# Nanobody design against a bacterial DUF2778 domain-containing protein

The starting design was a 125-residue nanobody directed at a bacterial DUF2778 domain-containing protein. All structures and binding effects here were computed, and none were measured.

Target sequence: MYRYHQSTGVFERDGVTLFTGYAGHGAGVNNPSLQQQHNVGPLPQGRYTMLQFVAKATKTGLGTIRLQPDPANQMFGRSAFCIHGDNSAHNRSASTGCIIIGRAPDRQAIWNDPDHDVEVVG

Starting design: DVQLVESGGGLVNPGGSLRLSCAASGRSIRYDDMGWFRQAPGKEREFVVAIGPDGRTYDAVSLEGRFTISRDNAKNTVYLQINSLRPEDTAVYYCASITLSDGALLSDASDYDYWGQGTLVTVSS

A model of the two together, with the target as the first chain:
Amino acid sequence: MYRYHQSTGVFERDGVTLFTGYAGHGAGVNNPSLQQQHNVGPLPQGRYTMLQFVAKATKTGLGTIRLQPDPANQMFGRSAFCIHGDNSAHNRSASTGCIIIGRAPDRQAIWNDPDHDVEVVG
Amino acid sequence: DVQLVESGGGLVNPGGSLRLSCAASGRSIRYDDMGWFRQAPGKEREFVVAIGPDGRTYDAVSLEGRFTISRDNAKNTVYLQINSLRPEDTAVYYCASITLSDGALLSDASDYDYWGQGTLVTVSS
Repeated sequence: MYRYHQSTGVFERDGVTLFTGYAGHGAGVNNPSLQQQHNVGPLPQGRYTMLQFVAKATKTGLGTIRLQPDPANQMFGRSAFCIHGDNSAHNRSASTGCIIIGRAPDRQAIWNDPDHDVEVVG
Repeated sequence: DVQLVESGGGLVNPGGSLRLSCAASGRSIRYDDMGWFRQAPGKEREFVVAIGPDGRTYDAVSLEGRFTISRDNAKNTVYLQINSLRPEDTAVYYCASITLSDGALLSDASDYDYWGQGTLVTVSS
């Protein structure tokens, strides 16, 4: 089980920290209280499944992992979340809600793991 | 990279029902969020309803549940069932999709990547 912590950006597997990333934009970066705000807060808390690896995506770049929320999640009308890389400036401004894990080999390793379950917590 | 073609529009009597289809080609839409929008003459384009890849639906509150979206991924097609038609439902109806994004608001037309050409629904007065 992968777990992403909204407040810290910690990305872990089975309780072991693997990476630190971010999700959200501006005041919403790693801010659980803003998860309802489109284009600002991180992707909402809940369960997700990694459904697809897209080697090169027009909007999100190389190595994008599509996330599907569990039907029980509260999504606030928000959708289309993924895990992708940072922008070329590496200035922590590449997300309006998706999880950013900066290095492409790390995203590939996440996808190559047969465990595609991700829980997003506060 | 996907082409969307709406069909099923036409002239209908008030109180009637109509089912619109949106056939997708060029690639599978199984992972896309799909939405229906409409535009009446002289008005801004309006969100109607959307459906996620998980089957979750989102309706415009102002339309009071008269519009039901469904998807058939085996046919690469999305449907809009319109019930209890009123003259104010007269509009061009558009199908649209969101593929891979950095998060989207399903009611926001600016978040949709691909659009059909539309199909006209006319409700007689």

Numbering runs sequentially along each chain, without an antibody scheme. The nanobody's CDR3 lay along a target loop, with G103, A104 and L106 forming backbone-to-backbone hydrogen bonds to target A80, S79 and G77. Nearby, binder D102 bonded to target H84, T96 and C98. In CDR2, R56 reached the backbone of target D70, P71 and N73, while Y31 of CDR1 rested against target L51, Q52 and R66.

Each variant was built from and compared with the incumbent, the best design up to that point. All replacements were in the binder.

## 1. L105→H

L105→H was predicted to bind better than the starting design and became the incumbent. The CDR3 leucine had leaned against target H38 and G77. Histidine kept those contacts and added a hydrogen bond to the backbone of target F76, which probably explained the gain.

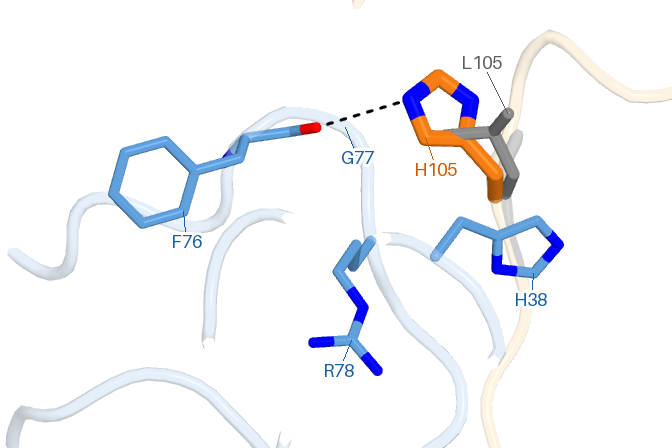
L105→H is shown near target H38, F76, G77 and R78, with the old side chain gray, the new one orange and target residues blue. Here and below, any dashes link polar atoms that lie close in one sampled model; only those that persist from model to model count as bonds in the text.

## 2. A104→F

A104→F was computed to bind far more loosely, and the incumbent stayed. The CDR3 alanine had paired its backbone with target S79, but the variant could not be placed reliably on the target. A bulky ring may not have fitted where the two backbones ran so close.

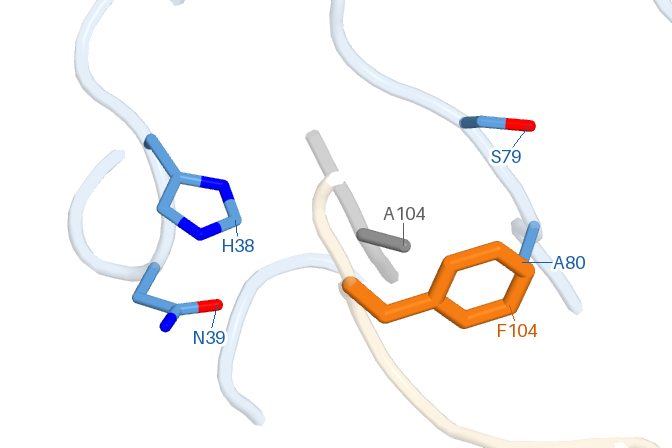
A104→F is shown with target H38, N39, S79 and A80.

## 3. D54→I/R56→M/Y58→H/D102→L

Predicted affinity fell sharply with D54→I/R56→M/Y58→H/D102→L, which was discarded. No dependable binding mode emerged. In CDR2, D54 had touched target Q68, Y58 had touched G77, and R56 had bonded to the D70–N73 loop. Methionine and leucine could not reproduce the side-chain hydrogen bonds of R56 and D102, a plausible cause, though no single replacement could be blamed.

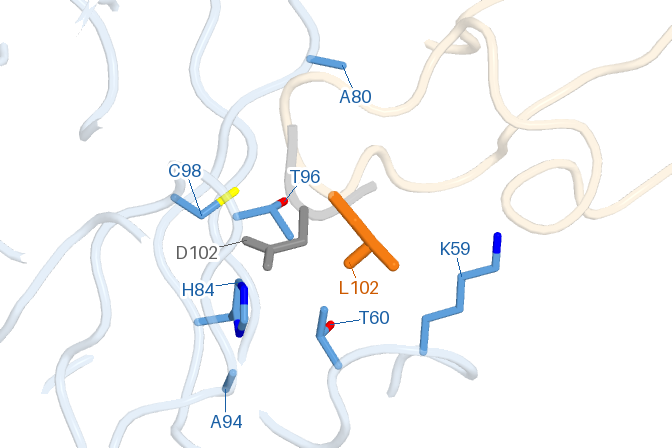
D102→L is shown among target K59, T60, H84, T96 and C98.

## 4. L100→F

Modelled binding after L100→F was about the same, so leucine stayed. In CDR3, phenylalanine retained leucine's contacts with target V54, T64 and R66 and also reached A57. The site apparently had room for a ring without rewarding it.

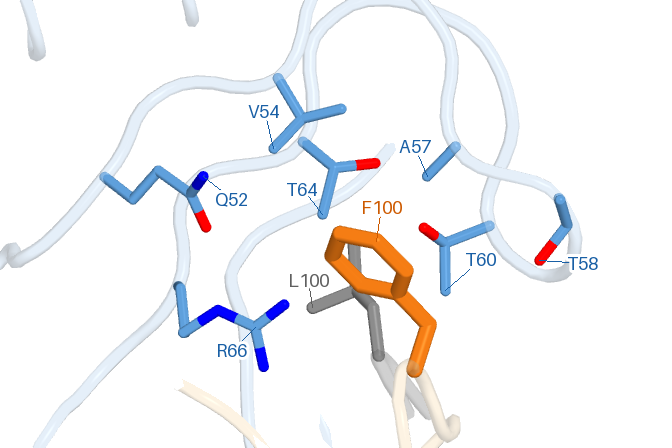
L100→F is shown beside target V54, A57, T64 and R66.

## 5. D54→Y/L100→I

Against the incumbent, D54→Y/L100→I was predicted to be worse and was dropped. Tyrosine kept aspartate's contact with target Q68 and added L51. Isoleucine held on to target V54 and R66 while trading T64 for A57 and T60. These contacts did not explain the decline.

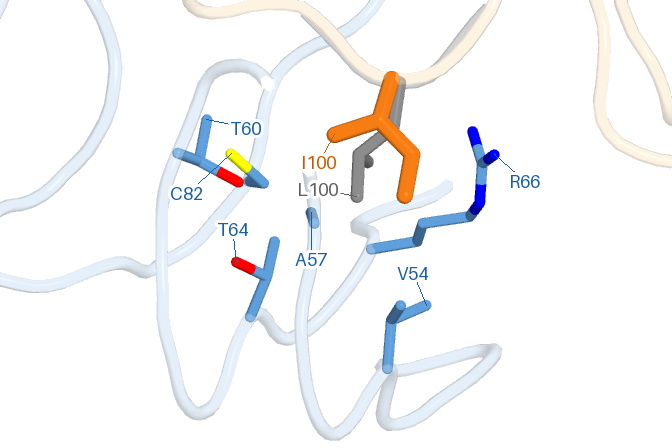
L100→I is shown beside target V54, A57, T60, T64 and R66.

## 6. S101→W

S101→W was computed to be roughly on par with the incumbent and was not adopted. The CDR3 serine had only grazed the target, whereas tryptophan settled against target L51, R66, L67 and A80. Binder D102 gained a backbone bond to target A80, and H105 reached target R78. However, binder Y31 lost its hold on target R66 and L100 left target V54, so gains and losses may have cancelled.

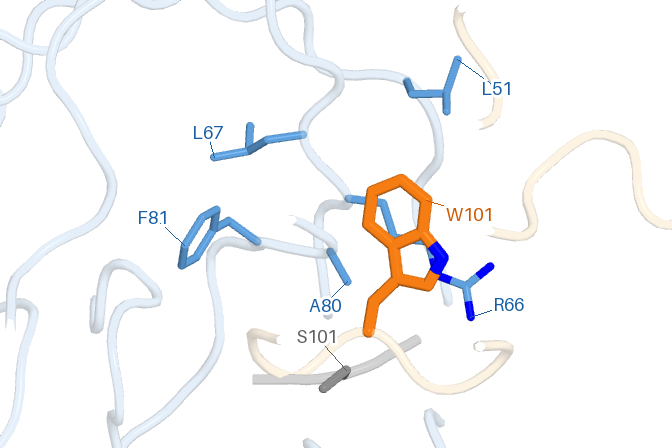
S101→W is shown with target L51, R66, L67, A80 and F81.

## 7. P53→F/A104→G/H105→D/L106→Y

Predicted affinity dropped steeply with P53→F/A104→G/H105→D/L106→Y, leaving the incumbent in place. The complex had no trustworthy arrangement. P53 in CDR2 had only brushed target Q68, but the other positions ran along target F76–S79. A flexible glycine and the loss of the histidine could have unsettled that pairing, although the effects were not separable.

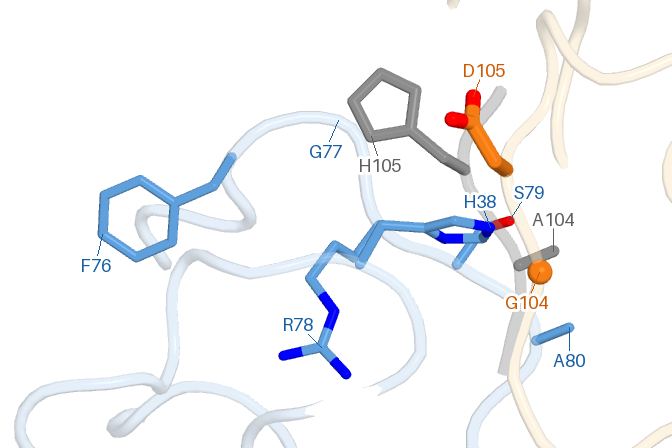
A104→G and H105→D are shown beside target H38 and the F76–A80 loop.

## 8. G52→S/L100→D/S101→W/D108→Y

Binding after G52→S/L100→D/S101→W/D108→Y was predicted to be stronger, and this variant became the incumbent. In CDR3, D100 left leucine's site for target K59, bonding to it through its own backbone and bringing a negative charge near the lysine. W101 lay against target L51, R66, A80 and C82, and Y108 met target H38, which aspartate had scarcely reached. In CDR2, S52 had no lasting contact, like the glycine before it.

Binder Y31 again let go of target R66, while D102 left target S95 and gained K59, T60 and a backbone bond to A80. Because tryptophan alone had been neutral, the benefit presumably needed at least one of the other replacements.

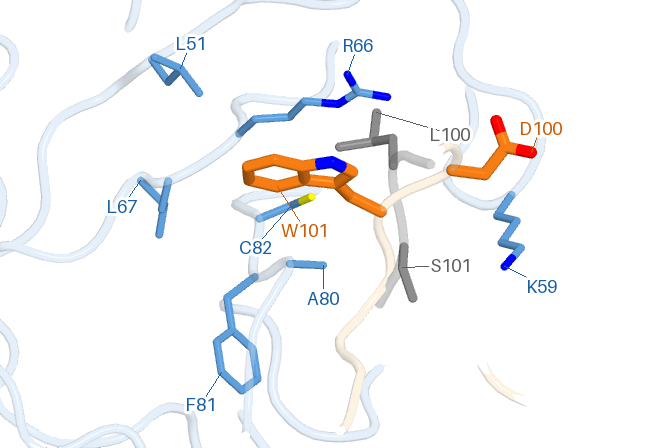
S101→W and L100→D are shown with target L51, K59, R66, A80 and C82.

## 9. Y31→R/Y58→R/I98→T/G103→P

Y31→R/Y58→R/I98→T/G103→P was predicted to be much worse than the incumbent and was set aside. Its position on the target was uncertain. The tyrosines had contacted target L51, Q52 and G77, while I98 in CDR3 had only skimmed A80. Proline restricts the backbone and lacks an amide hydrogen, so it may have disrupted the pairing of G103 with target A80, but it was not tested alone.

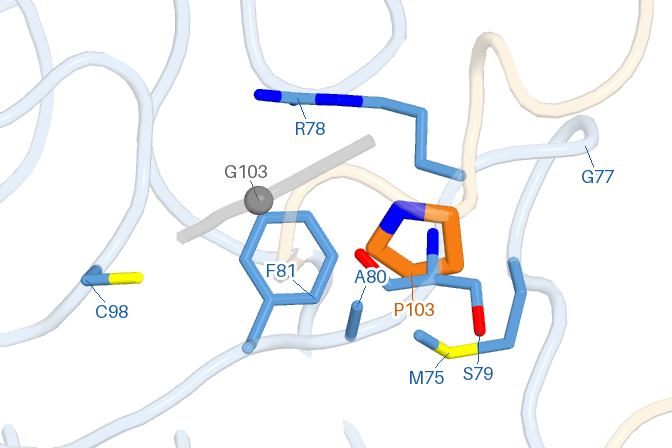
G103→P, laid onto the incumbent's pose, is shown near target R78, S79, A80 and F81.

## 10. D33→N/P53→F

D33→N/P53→F was predicted to bind more tightly and took over as the incumbent. In CDR1, asparagine preserved aspartate's hydrogen bond to target S79 without the charge. Phenylalanine lay against target Q68 and P69, where proline had made little contact. Binder D54 shifted from target Q68 to P69, R56 gained target M75, and L106 lost its side contact with target S79. The added aromatic surface was a plausible benefit, though removing the charge could also have contributed.

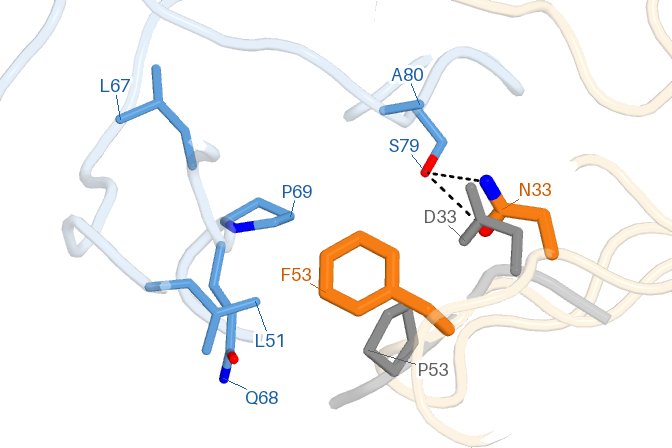
P53→F and D33→N are shown with target Q68, P69, S79 and A80.

## 11. Y31→P/D54→Q/D100→G/L106→W

Predicted affinity was far lower with Y31→P/D54→Q/D100→G/L106→W, so the incumbent remained. No convincing complex was obtained. The replacements removed the ring against target L51 and Q52, altered the contact with P69, eliminated the salt bridge that binder D100 now made to K59, and added bulk beside G77. Any of these might have mattered.

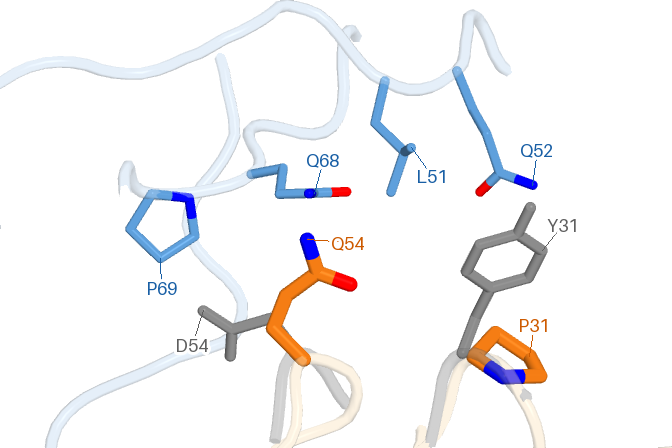
D54→Q and Y31→P, laid onto the incumbent's pose, are shown near target L51, Q52, Q68 and P69.

## 12. W101→Q/A104→S/L106→T/Y108→D

Modelled binding after W101→Q/A104→S/L106→T/Y108→D was much weaker, and the variant was rejected. It lacked a well-defined placement. CDR3 gave up the rings that had met target R66, A80 and H38, and acquired polar side chains where its backbone had paired with target S79 and G77. The combined loss of nonpolar surface may have been responsible.

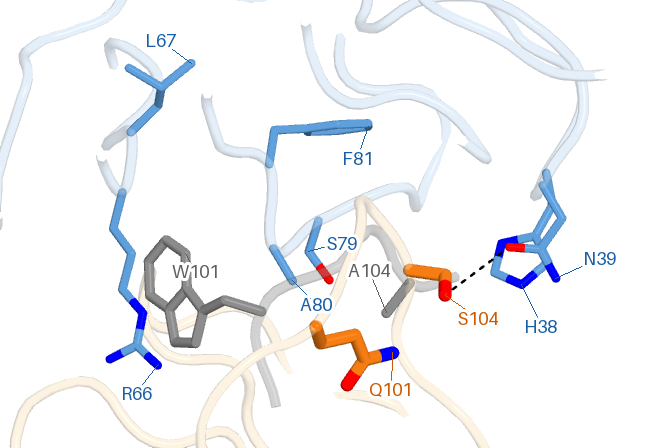
W101→Q and A104→S are shown with target H38, R66, S79 and A80.

## 13. D54→R/G103→D

Relative to the incumbent, D54→R/G103→D was predicted to be far worse and was not kept. D103 retained glycine's backbone bond to target A80 and added a salt bridge to R78, contact with F81, and hydrogen bonds to T96 and G97. R54 touched target Q68 and P71 instead of P69.

Meanwhile, binder R56 lost its bond to target D70 and its contacts with P71 and M75, and binder R27 came near the like-charged target R66. Those changes, or the cost of burying an aspartate, may have outweighed the new bonds.

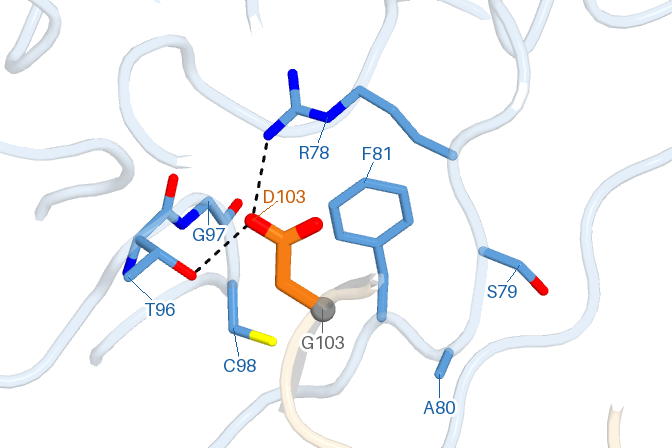
G103→D is shown among target R78, A80, F81, T96 and G97.

## 14. S52→K/D111→E

S52→K/D111→E was expected to bind far more loosely than the incumbent, which was retained. The variant had no reliable orientation on the target. S52 had sat just at the edge of target S79, and D111 in CDR3 had hydrogen-bonded to target H38. Lysine may have crowded the interface, or the longer glutamate may have misplaced that bond.

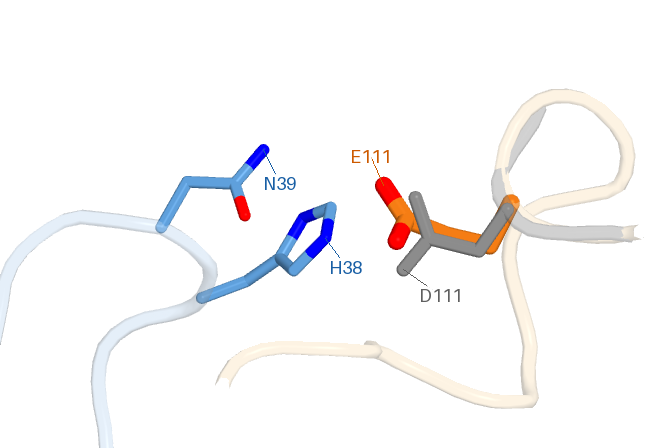
D111→E, laid onto the incumbent's pose, is shown near target H38 and N39.

## 15. R56→D

Predicted affinity went down with R56→D, so arginine stayed. Arginine had lain against target P69, P71 and M75 and bonded to the backbone of D70 and N73. Aspartate made no sustained contact, and binder D54 also lost target P69. The short acid presumably could neither span the gap nor donate hydrogen bonds to backbone carbonyls.

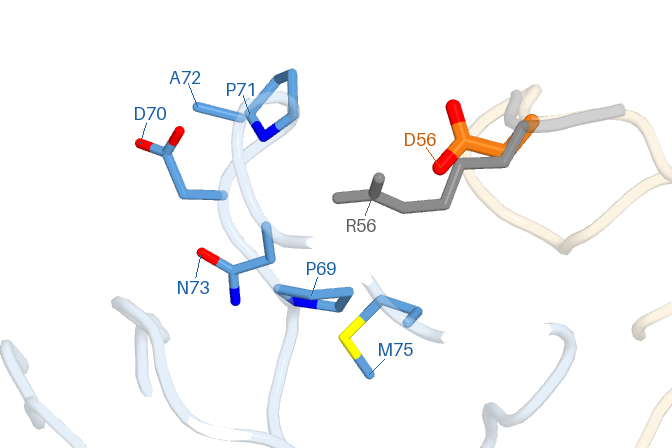
R56→D is shown beside target P69, D70, P71, N73 and M75.

## 16. R56→S

Binding after R56→S was predicted to be weaker, and the incumbent stood. Serine likewise failed to engage the target loop, and binder D54 again lost target P69, though L106 regained its side contact with target S79. Since a neutral residue also fell short, the loss of arginine's reach and bonding seemed a better explanation than charge repulsion.

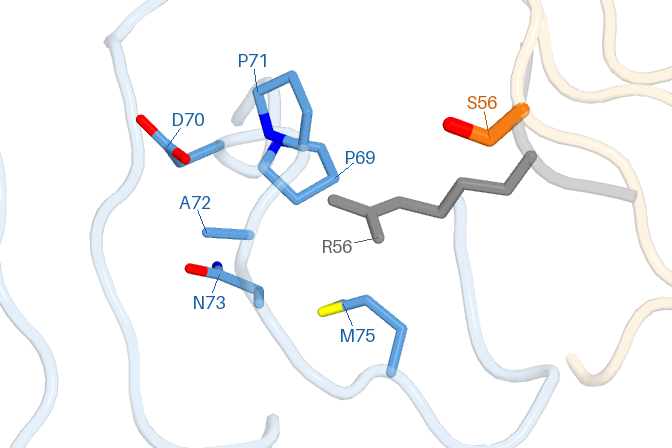
R56→S is shown beside target P69, D70, P71, N73 and M75.

## The final design and what the target favored

The best design was variant 10, carrying D33→N/G52→S/P53→F/L100→D/S101→W/L105→H/D108→Y. It was predicted to bind far better than the start, with a confidently modelled interface.

Final design: DVQLVESGGGLVNPGGSLRLSCAASGRSIRYDNMGWFRQAPGKEREFVVAISFDGRTYDAVSLEGRFTISRDNAKNTVYLQINSLRPEDTAVYYCASITDWDGAHLSYASDYDYWGQGTLVTVSS

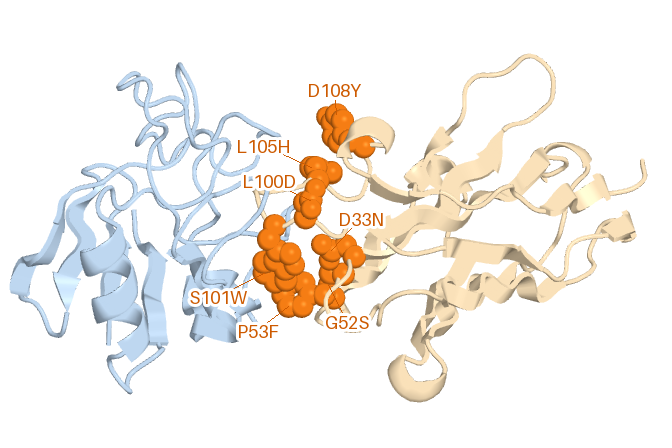
The whole final complex is shown with the target pale blue, the binder pale orange and side chains that differ from the start as orange spheres.

The predictions favored a CDR3 backbone paired with target G77–A80, with small residues at binder positions 103 and 104. Single replacements supported histidine at 105, bonding to target F76, and arginine at 56, long enough to reach the backbone of target D70 and N73.

Support for the other positions came only from combined replacements or retained contacts. It pointed to binder aromatics at 31 (target L51 and Q52), 53 (Q68 and P69), 101 (R66 and A80) and 108 (H38). It also pointed to aspartate at 100 opposite target K59, and to short polar side chains at 33, 102 and 111, near target S79, T96 and H38 respectively.

The predictions argued against bulk at binder position 104 and short side chains at 56. Every variant that altered G103 or L106 also fared far worse, though always alongside other replacements. Extra contacts alone did not ensure a predicted gain, especially when established ones were displaced.